# Riboflavin kinase minibinder: a substitution log

The surface covered by this binder is a mostly greasy patch of riboflavin kinase from Betaproteobacteria, the enzyme that phosphorylates riboflavin to make FMN. It combines an exposed strand edge, loops rich in proline and aromatic residues, and a few helical residues. Leucines, a tryptophan and a phenylalanine offer nonpolar contact, while histidines, a threonine and open backbone groups offer hydrogen bonds. The binder is a 76-residue helical minibinder.

Every structure and every verdict on binding below came from computation; nothing was tested at the bench.

Target sequence: MLSTATSLELEGEVAPGLGEGSRFTAIDWVIAEFRRKLGFIPWPGTFNLRMRGDAWDWARTRLRTATGIAITPRDGFCAAKCFGVHIAGHLTGAVVFPEMPDYPDDKFEIVAPLPIREALGLQDGDLVNLRLDLAMSARSNAAAA

Starting binder sequence: MSERDERLVRRMRRLIRALMRRIGFYDEEIEEALIEQFRFELFLYGVDPESEREILEELRREAREILRRLKRRRRR

A model of the two together, with the target as the first chain:
């Protein structure tokens, strides 16, 4: 089954974080942005995946041009955008893409209301199926007005 | 209760068990996080607001009952 224009099927490898996601999700304005625009309070930290392969390379070009849901930057942070993602067919989250040139090409960070690793029993190196939803952007931004 | 509601309740119960195995407990904070998880999922699937409210009320009732049972067992 090929991906639709609004949905992309991907696979990622669970990877350790460096603590940056925990700092990011603890910031009051970040929490407020997620609550306001995505409707949930992030569980501390990010679920990190290492991505590679032709499907991912294609997905990256789609994500760079897609609108997403904007996380309005404050305090010297760069802009970022979010997309809905279904994880292993069991959980949902939001992938966060910082809009910076040095963001690693193979990095995929997910924020969610639950601790994803614990809920799914995942460890570093495990392969995880993802369905990325590109259609989420416009409805949330309009509602914020 | 619809077939969708029954599937969601079963999934929620499995998630609670998985979280208890890995974290070691289930409390009010995790209960709220679980409900927010399902709310976000229903939003992504485009479920209408009335159905969303009804489904979440049922899920919250079931989640709270599990929490109450676990607290009673600790007293024995």

Helix 1 of the starting binder ran over one side of the patch. R11 hydrogen-bonded to the backbone of target H90, L15 lay against target L91, and L19 and R22 met the target around E118. Helix 2 supplied the rest: I30 and A33 against target W43, L34 against target L114, and Q37, F40, E41 and L44 around target T92. Each candidate below was built on the template, meaning the best design at that point, and the template changed only where stated.

## 1. L34F and E41K

Predicted affinity was lower with this pair of substitutions, so the template stayed. Both sites are in helix 2. F34 still lay against target L114, as L34 had. E41 had rested on target T92; K41 kept that contact and added a hydrogen bond to the backbone of target H90. R11 lost its own bond to that same backbone, so the lysine probably replaced an interaction rather than adding one. The two effects were not separated.

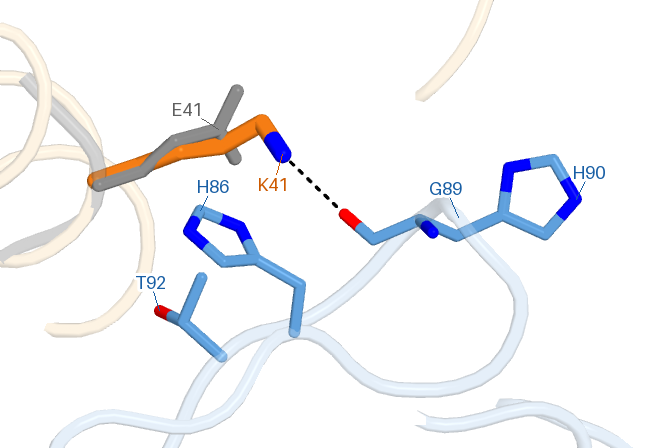
Close-up of E41K, with the old side chain in gray, the new one in orange and target residues H86, G89, H90 and T92 in blue. The close-ups each come from a single predicted structure, whose polar contacts are dashed; the text counts only contacts that most of the models share.

## 2. L34Q and E41L

Computed binding went down sharply, and the template was kept. L34 had made nonpolar contact with target L114, and E41 had covered target T92. With glutamine and leucine there instead, the model gave no trustworthy placement on the target, so no new contacts can be read. One plausible factor is that polar glutamine suits a leucine neighbor less well than leucine does, but the pair was tried only together.

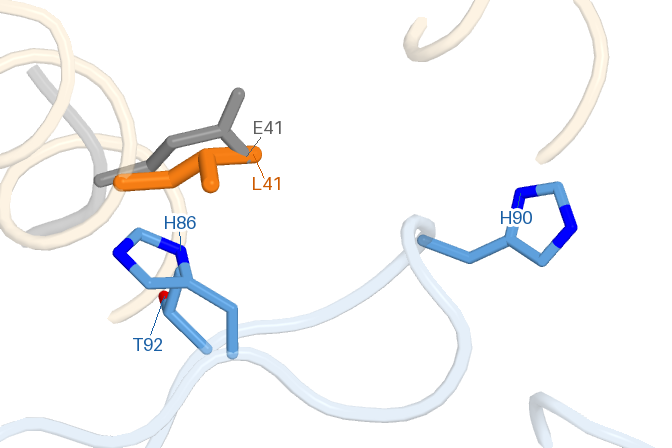
Close-up of E41L, with the variant laid onto the earlier design's pose, near target residues H86, H90 and T92.

## 3. R11V and L15Y

This helix 1 pair was computed to be strongly unfavorable; the template did not change. R11 had hydrogen-bonded to the backbone of target H90, and V11 found no lasting contact. Y15 kept L15's contact with target L91 and also reached target H90. Elsewhere, L19 lost target E118 and L44 lost target G84. Valine's side chain cannot hydrogen-bond, which may account for part of the drop, though the tyrosine's share is unknown.

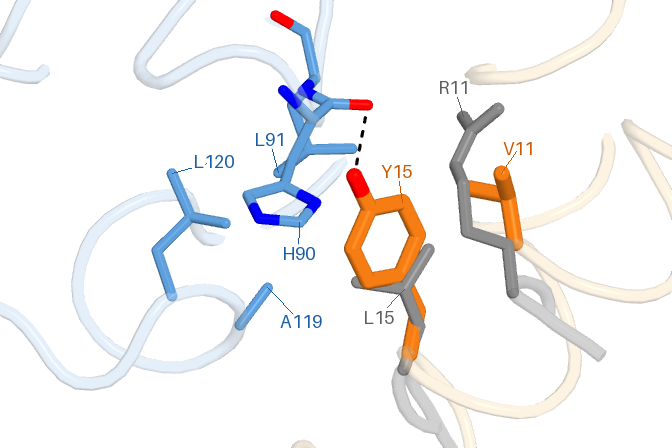
Close-up of L15Y and R11V, with target residues H90, L91, A119 and L120.

## 4. E41P

Predicted affinity was far lower for this single substitution, which was set aside. Position 41 is within helix 2, where the glutamate had rested on target T92. With P41 the complex could no longer be placed reliably. Proline disrupts helices, so the likely problem was damage to the segment that carries much of the interface, beyond the loss of one side chain.

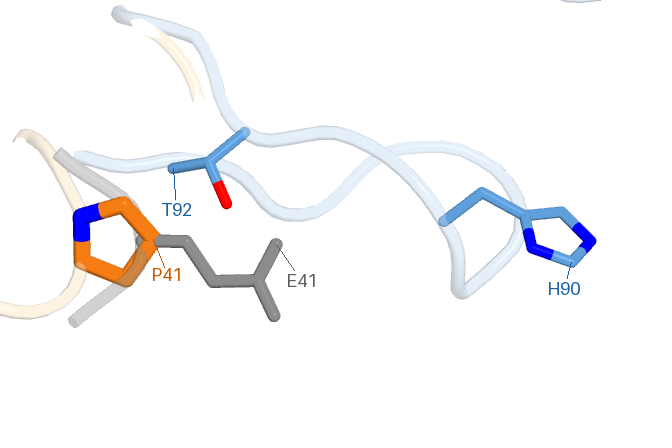
Close-up of E41P, with target residues H90 and T92.

## 5. E41A

Computed binding went down, and the template remained in place. Alanine only grazed target T92, where the glutamate had made fuller contact. The bond from R11 moved from the backbone of target H90 to that of G89. R22 gained target A119, while L19 and I23 both lost target E118. Alanine's short side chain probably left target T92 less well covered.

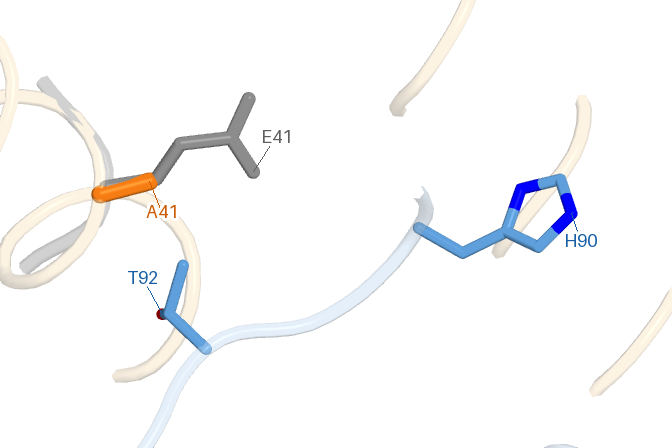
Close-up of E41A, with target residues H90 and T92.

## 6. R22K

This substitution near the end of helix 1 was computed to be unfavorable, and the template stood. R22 had lain against target E118 and G121, and K22 touched the same two residues. The positive charge was kept as well. The contacts therefore do not explain the lower prediction.

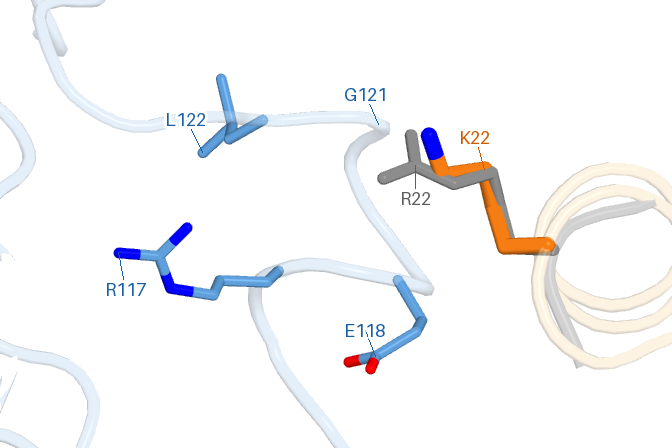
Close-up of R22K, with target residues R117, E118, G121 and L122.

## 7. A18I and E41Y

With these two substitutions, predicted affinity was lower than the template's, and neither was kept. In helix 1, A18 had only brushed target E118 and A119; I18 made firmer contact with A119. In helix 2, Y41 still covered target T92. F43 gained target R139, but L19 lost target E118 and E36 lost target P113. Losses next to the larger side chains may have offset the gains, and the data do not say which substitution was responsible.

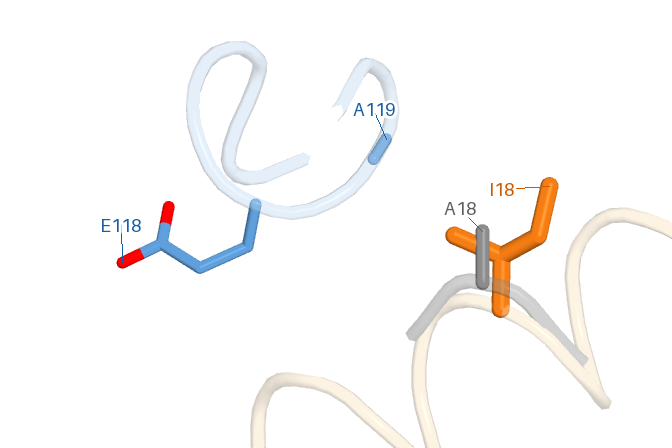
Close-up of A18I, with target residues E118 and A119.

## 8. A33Y and L44F

Computed binding fell by a large margin, leaving the template as it was. A33 had faced target W43, and L44 had rested on target G84, T92 and M136. Once both helix 2 residues were aromatic, the model no longer produced a dependable complex. The extra bulk may not have fitted against the target, but the pair cannot show which position caused trouble.

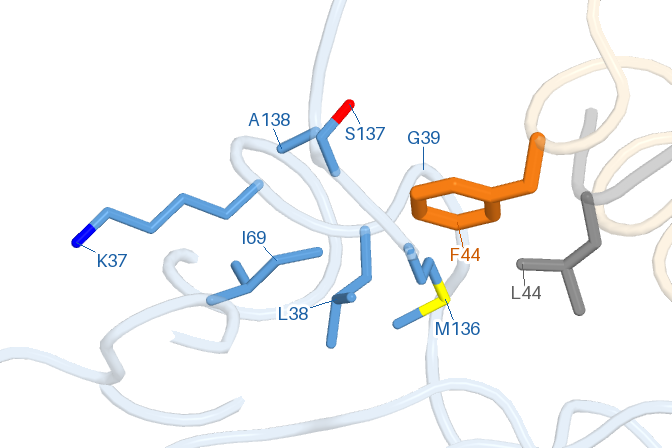
Close-up of L44F, with target residues K37, L38, G39, I69, M136, S137 and A138.

## 9. Q37R

The prediction for this lone helix 2 substitution was strongly unfavorable, and the template was retained. Q37 had been a busy residue: it touched target L91, P113 and L114, and hydrogen-bonded to both the side chain and the backbone of target T92. No reliable pose emerged for R37. Arginine is longer and charged, so it probably could not take over glutamine's place among these mostly nonpolar neighbors.

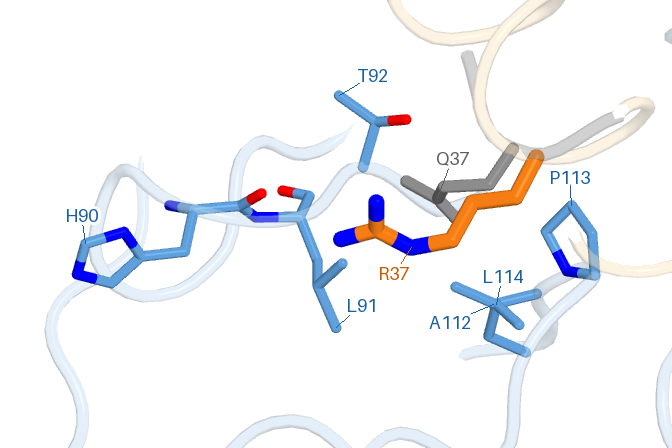
Close-up of Q37R, with the variant laid onto the earlier design's pose, near target residues H90, L91, T92, A112, P113 and L114.

## 10. A18V and E41A

Predicted affinity was again below the template's, which was not replaced. V18 made no lasting contact, where A18 had at least grazed target E118 and A119. A41 once more only skimmed target T92. L15 exchanged target L91 for H90, L19 exchanged E118 for L91, and R11 lost its bond to the backbone of H90. E41A alone had also scored below the template, and valine at 18 evidently did not make up for it.

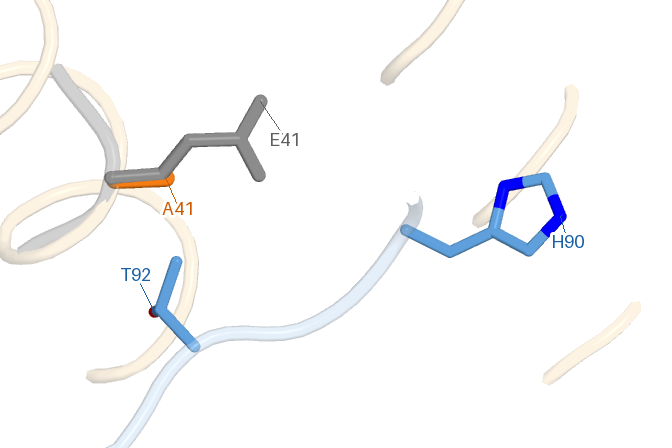
Close-up of E41A, with target residues H90 and T92.

## 11. Q37L and F40I

Computed binding dropped steeply, and the template was left alone. L37 only grazed target L91, T92, P113 and L114, and the hydrogen bonds made by Q37 were gone. F40 of the binder had reached across target L38, F40, T92, G93, A94 and M136; I40 kept only target F40 and P113. The binder also settled differently on the surface. Isoleucine is smaller than phenylalanine and has no ring, which fits the narrower contact, but the two substitutions were not tested apart.

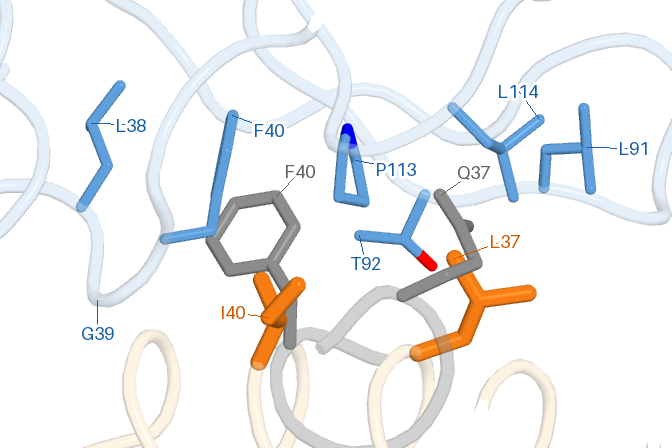
Close-up of F40I and Q37L, with target residues L38, G39, F40, L91, T92, P113 and L114.

## 12. R22M

This substitution was computed to be highly unfavorable, so R22 stayed in the template. The arginine had rested against target E118 and G121. With methionine, the complex could not be positioned with any confidence. Methionine has no charge to set against that of target E118, a plausible reason for the loss in this pose.

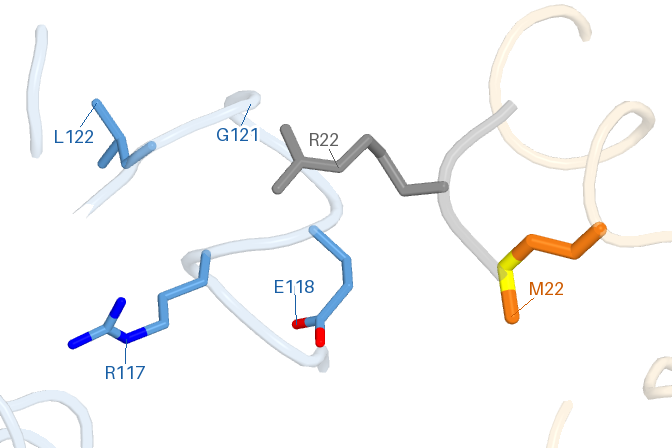
Close-up of R22M, with the variant laid onto the earlier design's pose, near target residues R117, E118, G121 and L122.

## 13. L19F and I30Y

Predicted affinity was much lower, and the template carried on unchanged. F19 in helix 1 kept target A119 but exchanged E118 for L114. Y30 in helix 2 held on to target W43 and added P115. R22 lost target E118, while Q37 gained packing against target T92. Contacts were both won and lost, so they do not clearly explain so large a drop.

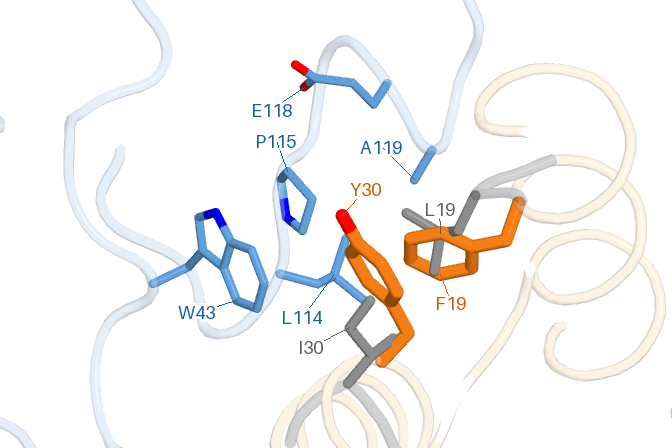
Close-up of L19F and I30Y, with target residues W43, L114, P115, E118 and A119.

## 14. L15I and E36Q

Computed binding went down for the pair, and the template kept both original residues. L15 had lain against target L91; I15 merely skimmed target H90. In helix 2, Q36 preserved everything E36 had done: contact with target F40 and P113, and a hydrogen bond to the backbone of target I41. The visible loss was at position 15, where isoleucine's different shape may have suited target L91 less well.

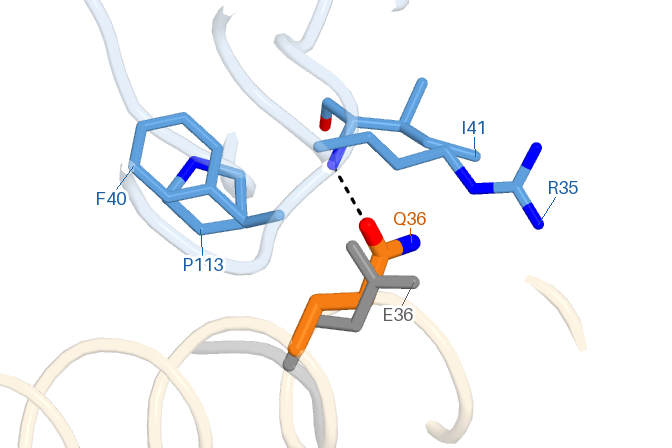
Close-up of E36Q, with target residues R35, F40, I41 and P113.

## 15. E36Q

On its own, this substitution gave a higher predicted affinity, and it became part of the new template. Q36 again touched target F40 and P113 and hydrogen-bonded to the backbone of target I41, exactly as the glutamate had. Glutamine is close to glutamate in size but carries no charge. The contacts show what was kept, not why the prediction improved. Set beside candidate 14, this result points to L15I as the costly half of that pair.

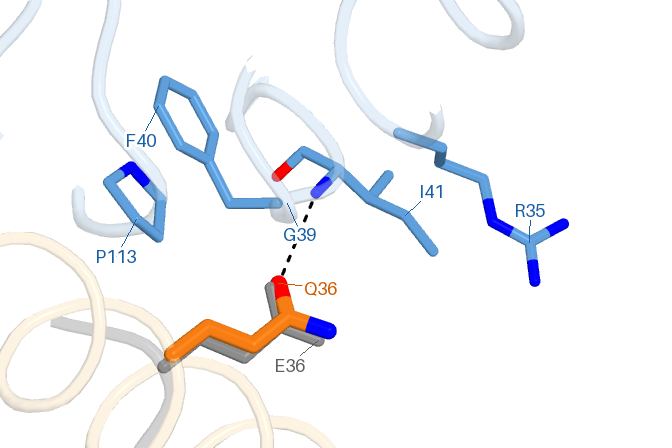
Close-up of E36Q, with target residues R35, G39, F40, I41 and P113.

## 16. L44R and G46M

Against the Q36 template, this pair was computed to be unfavorable and was not adopted. L44 had rested on target G84, T92 and M136, with its backbone hydrogen-bonded to target R139. R44 formed a salt bridge with target D133 instead. M46, in the loop after helix 2, held no lasting contact. The binder shifted, L15 lost target L91, and binder R39 came near target R139, where two positive charges would repel. One new salt bridge probably did not repay these changes.

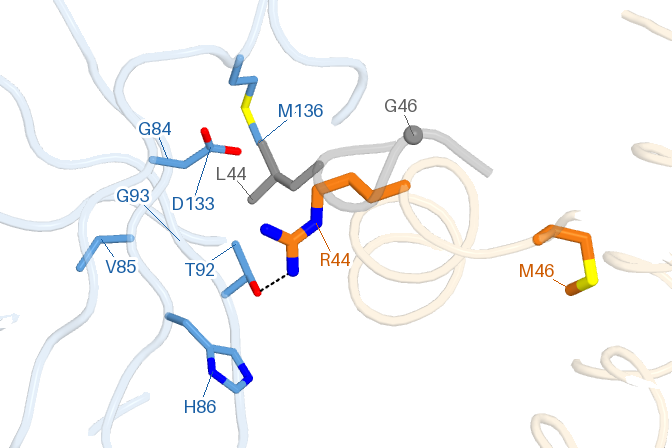
Close-up of L44R and G46M, with target residues G84, V85, H86, T92, G93, D133 and M136.

## 17. L15S and A33G

Computed binding went up, and both substitutions entered the template. L15 had lain against target L91; S15 touched target H90 and hydrogen-bonded to it. G33, like A33 before it, only grazed target P113 and L114. The binder moved on the surface: A18 and L19 now met target H90, L19 also reached L91, R22 left E118 and G121, and Q37 lost its bond to the T92 side chain. A small polar serine plausibly suits the histidine, but the share due to A33G is unknown.

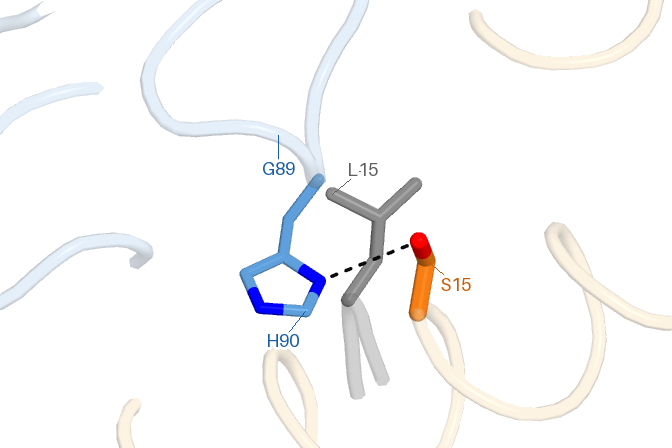
Close-up of L15S, with the old binder laid onto the new pose, near target residues G89 and H90.

## 18. A18I and R22N

This helix 1 pair was predicted to bind better than the template and was carried forward. I18 stayed against target H90, where A18 had been, with a larger nonpolar side chain. R22 had been resting on target L120; N22 touched target A119 and hydrogen-bonded to its backbone. F43 also gained target S140. Asparagine is shorter than arginine yet still polar, which may suit this shifted pose, though the pair leaves the credit shared.

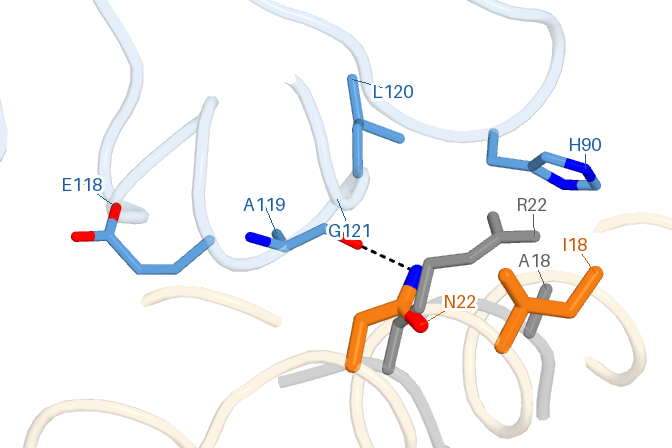
Close-up of R22N and A18I, with target residues H90, E118, A119, L120 and G121.

## The best design overall

Candidate 18 was the best of the series, with a predicted affinity far higher than the starting design's and a confidently modelled interface. It carries L15S, A18I, R22N, A33G and E36Q.

Best binder sequence: MSERDERLVRRMRRSIRILMRNIGFYDEEIEEGLIQQFRFELFLYGVDPESEREILEELRREAREILRRLKRRRRR

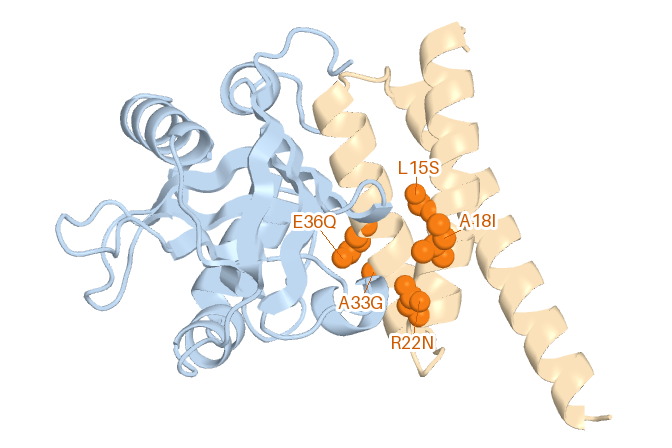
The whole final complex, with the target in pale blue, the binder in pale orange and the side chains that differ from the start as orange spheres.

## What this target wants from a binder

The predictions favor a helix 2 that keeps its nonpolar anchors. Binder F40 spans target L38, F40, T92 and M136, L44 sits by target G84 and M136, and I30 and L34 cover target W43 and L114. Substitutions at these four positions all lowered the prediction, but always in pairs, so no single one is proven to be the cause.

Between the anchors, polar side chains do specific work. Position 37 favors glutamine, which bonds to the backbone of target T92; arginine alone failed badly there, and leucine failed alongside F40I. Position 36 favors a neutral glutamine that bonds to the backbone of target I41. Position 41 favors glutamate over target T92: alanine and proline each lowered the prediction alone, and lysine, leucine and tyrosine did so in pairs.

Helix 1 depends more on the pose. Serine at 15 accompanied a gain beside target H90, whereas isoleucine appeared costly and tyrosine came with a large loss. Isoleucine at 18 and asparagine at 22 were favored together once the binder had shifted; in the original pose, isoleucine at 18 had failed alongside E41Y, and lysine or methionine at 22 had failed alone.

The predictions advise against proline within helix 2, against giving up the polar residue at 37, and against assuming that a new contact is a net gain. Several candidates gained one and still fell behind because others were lost.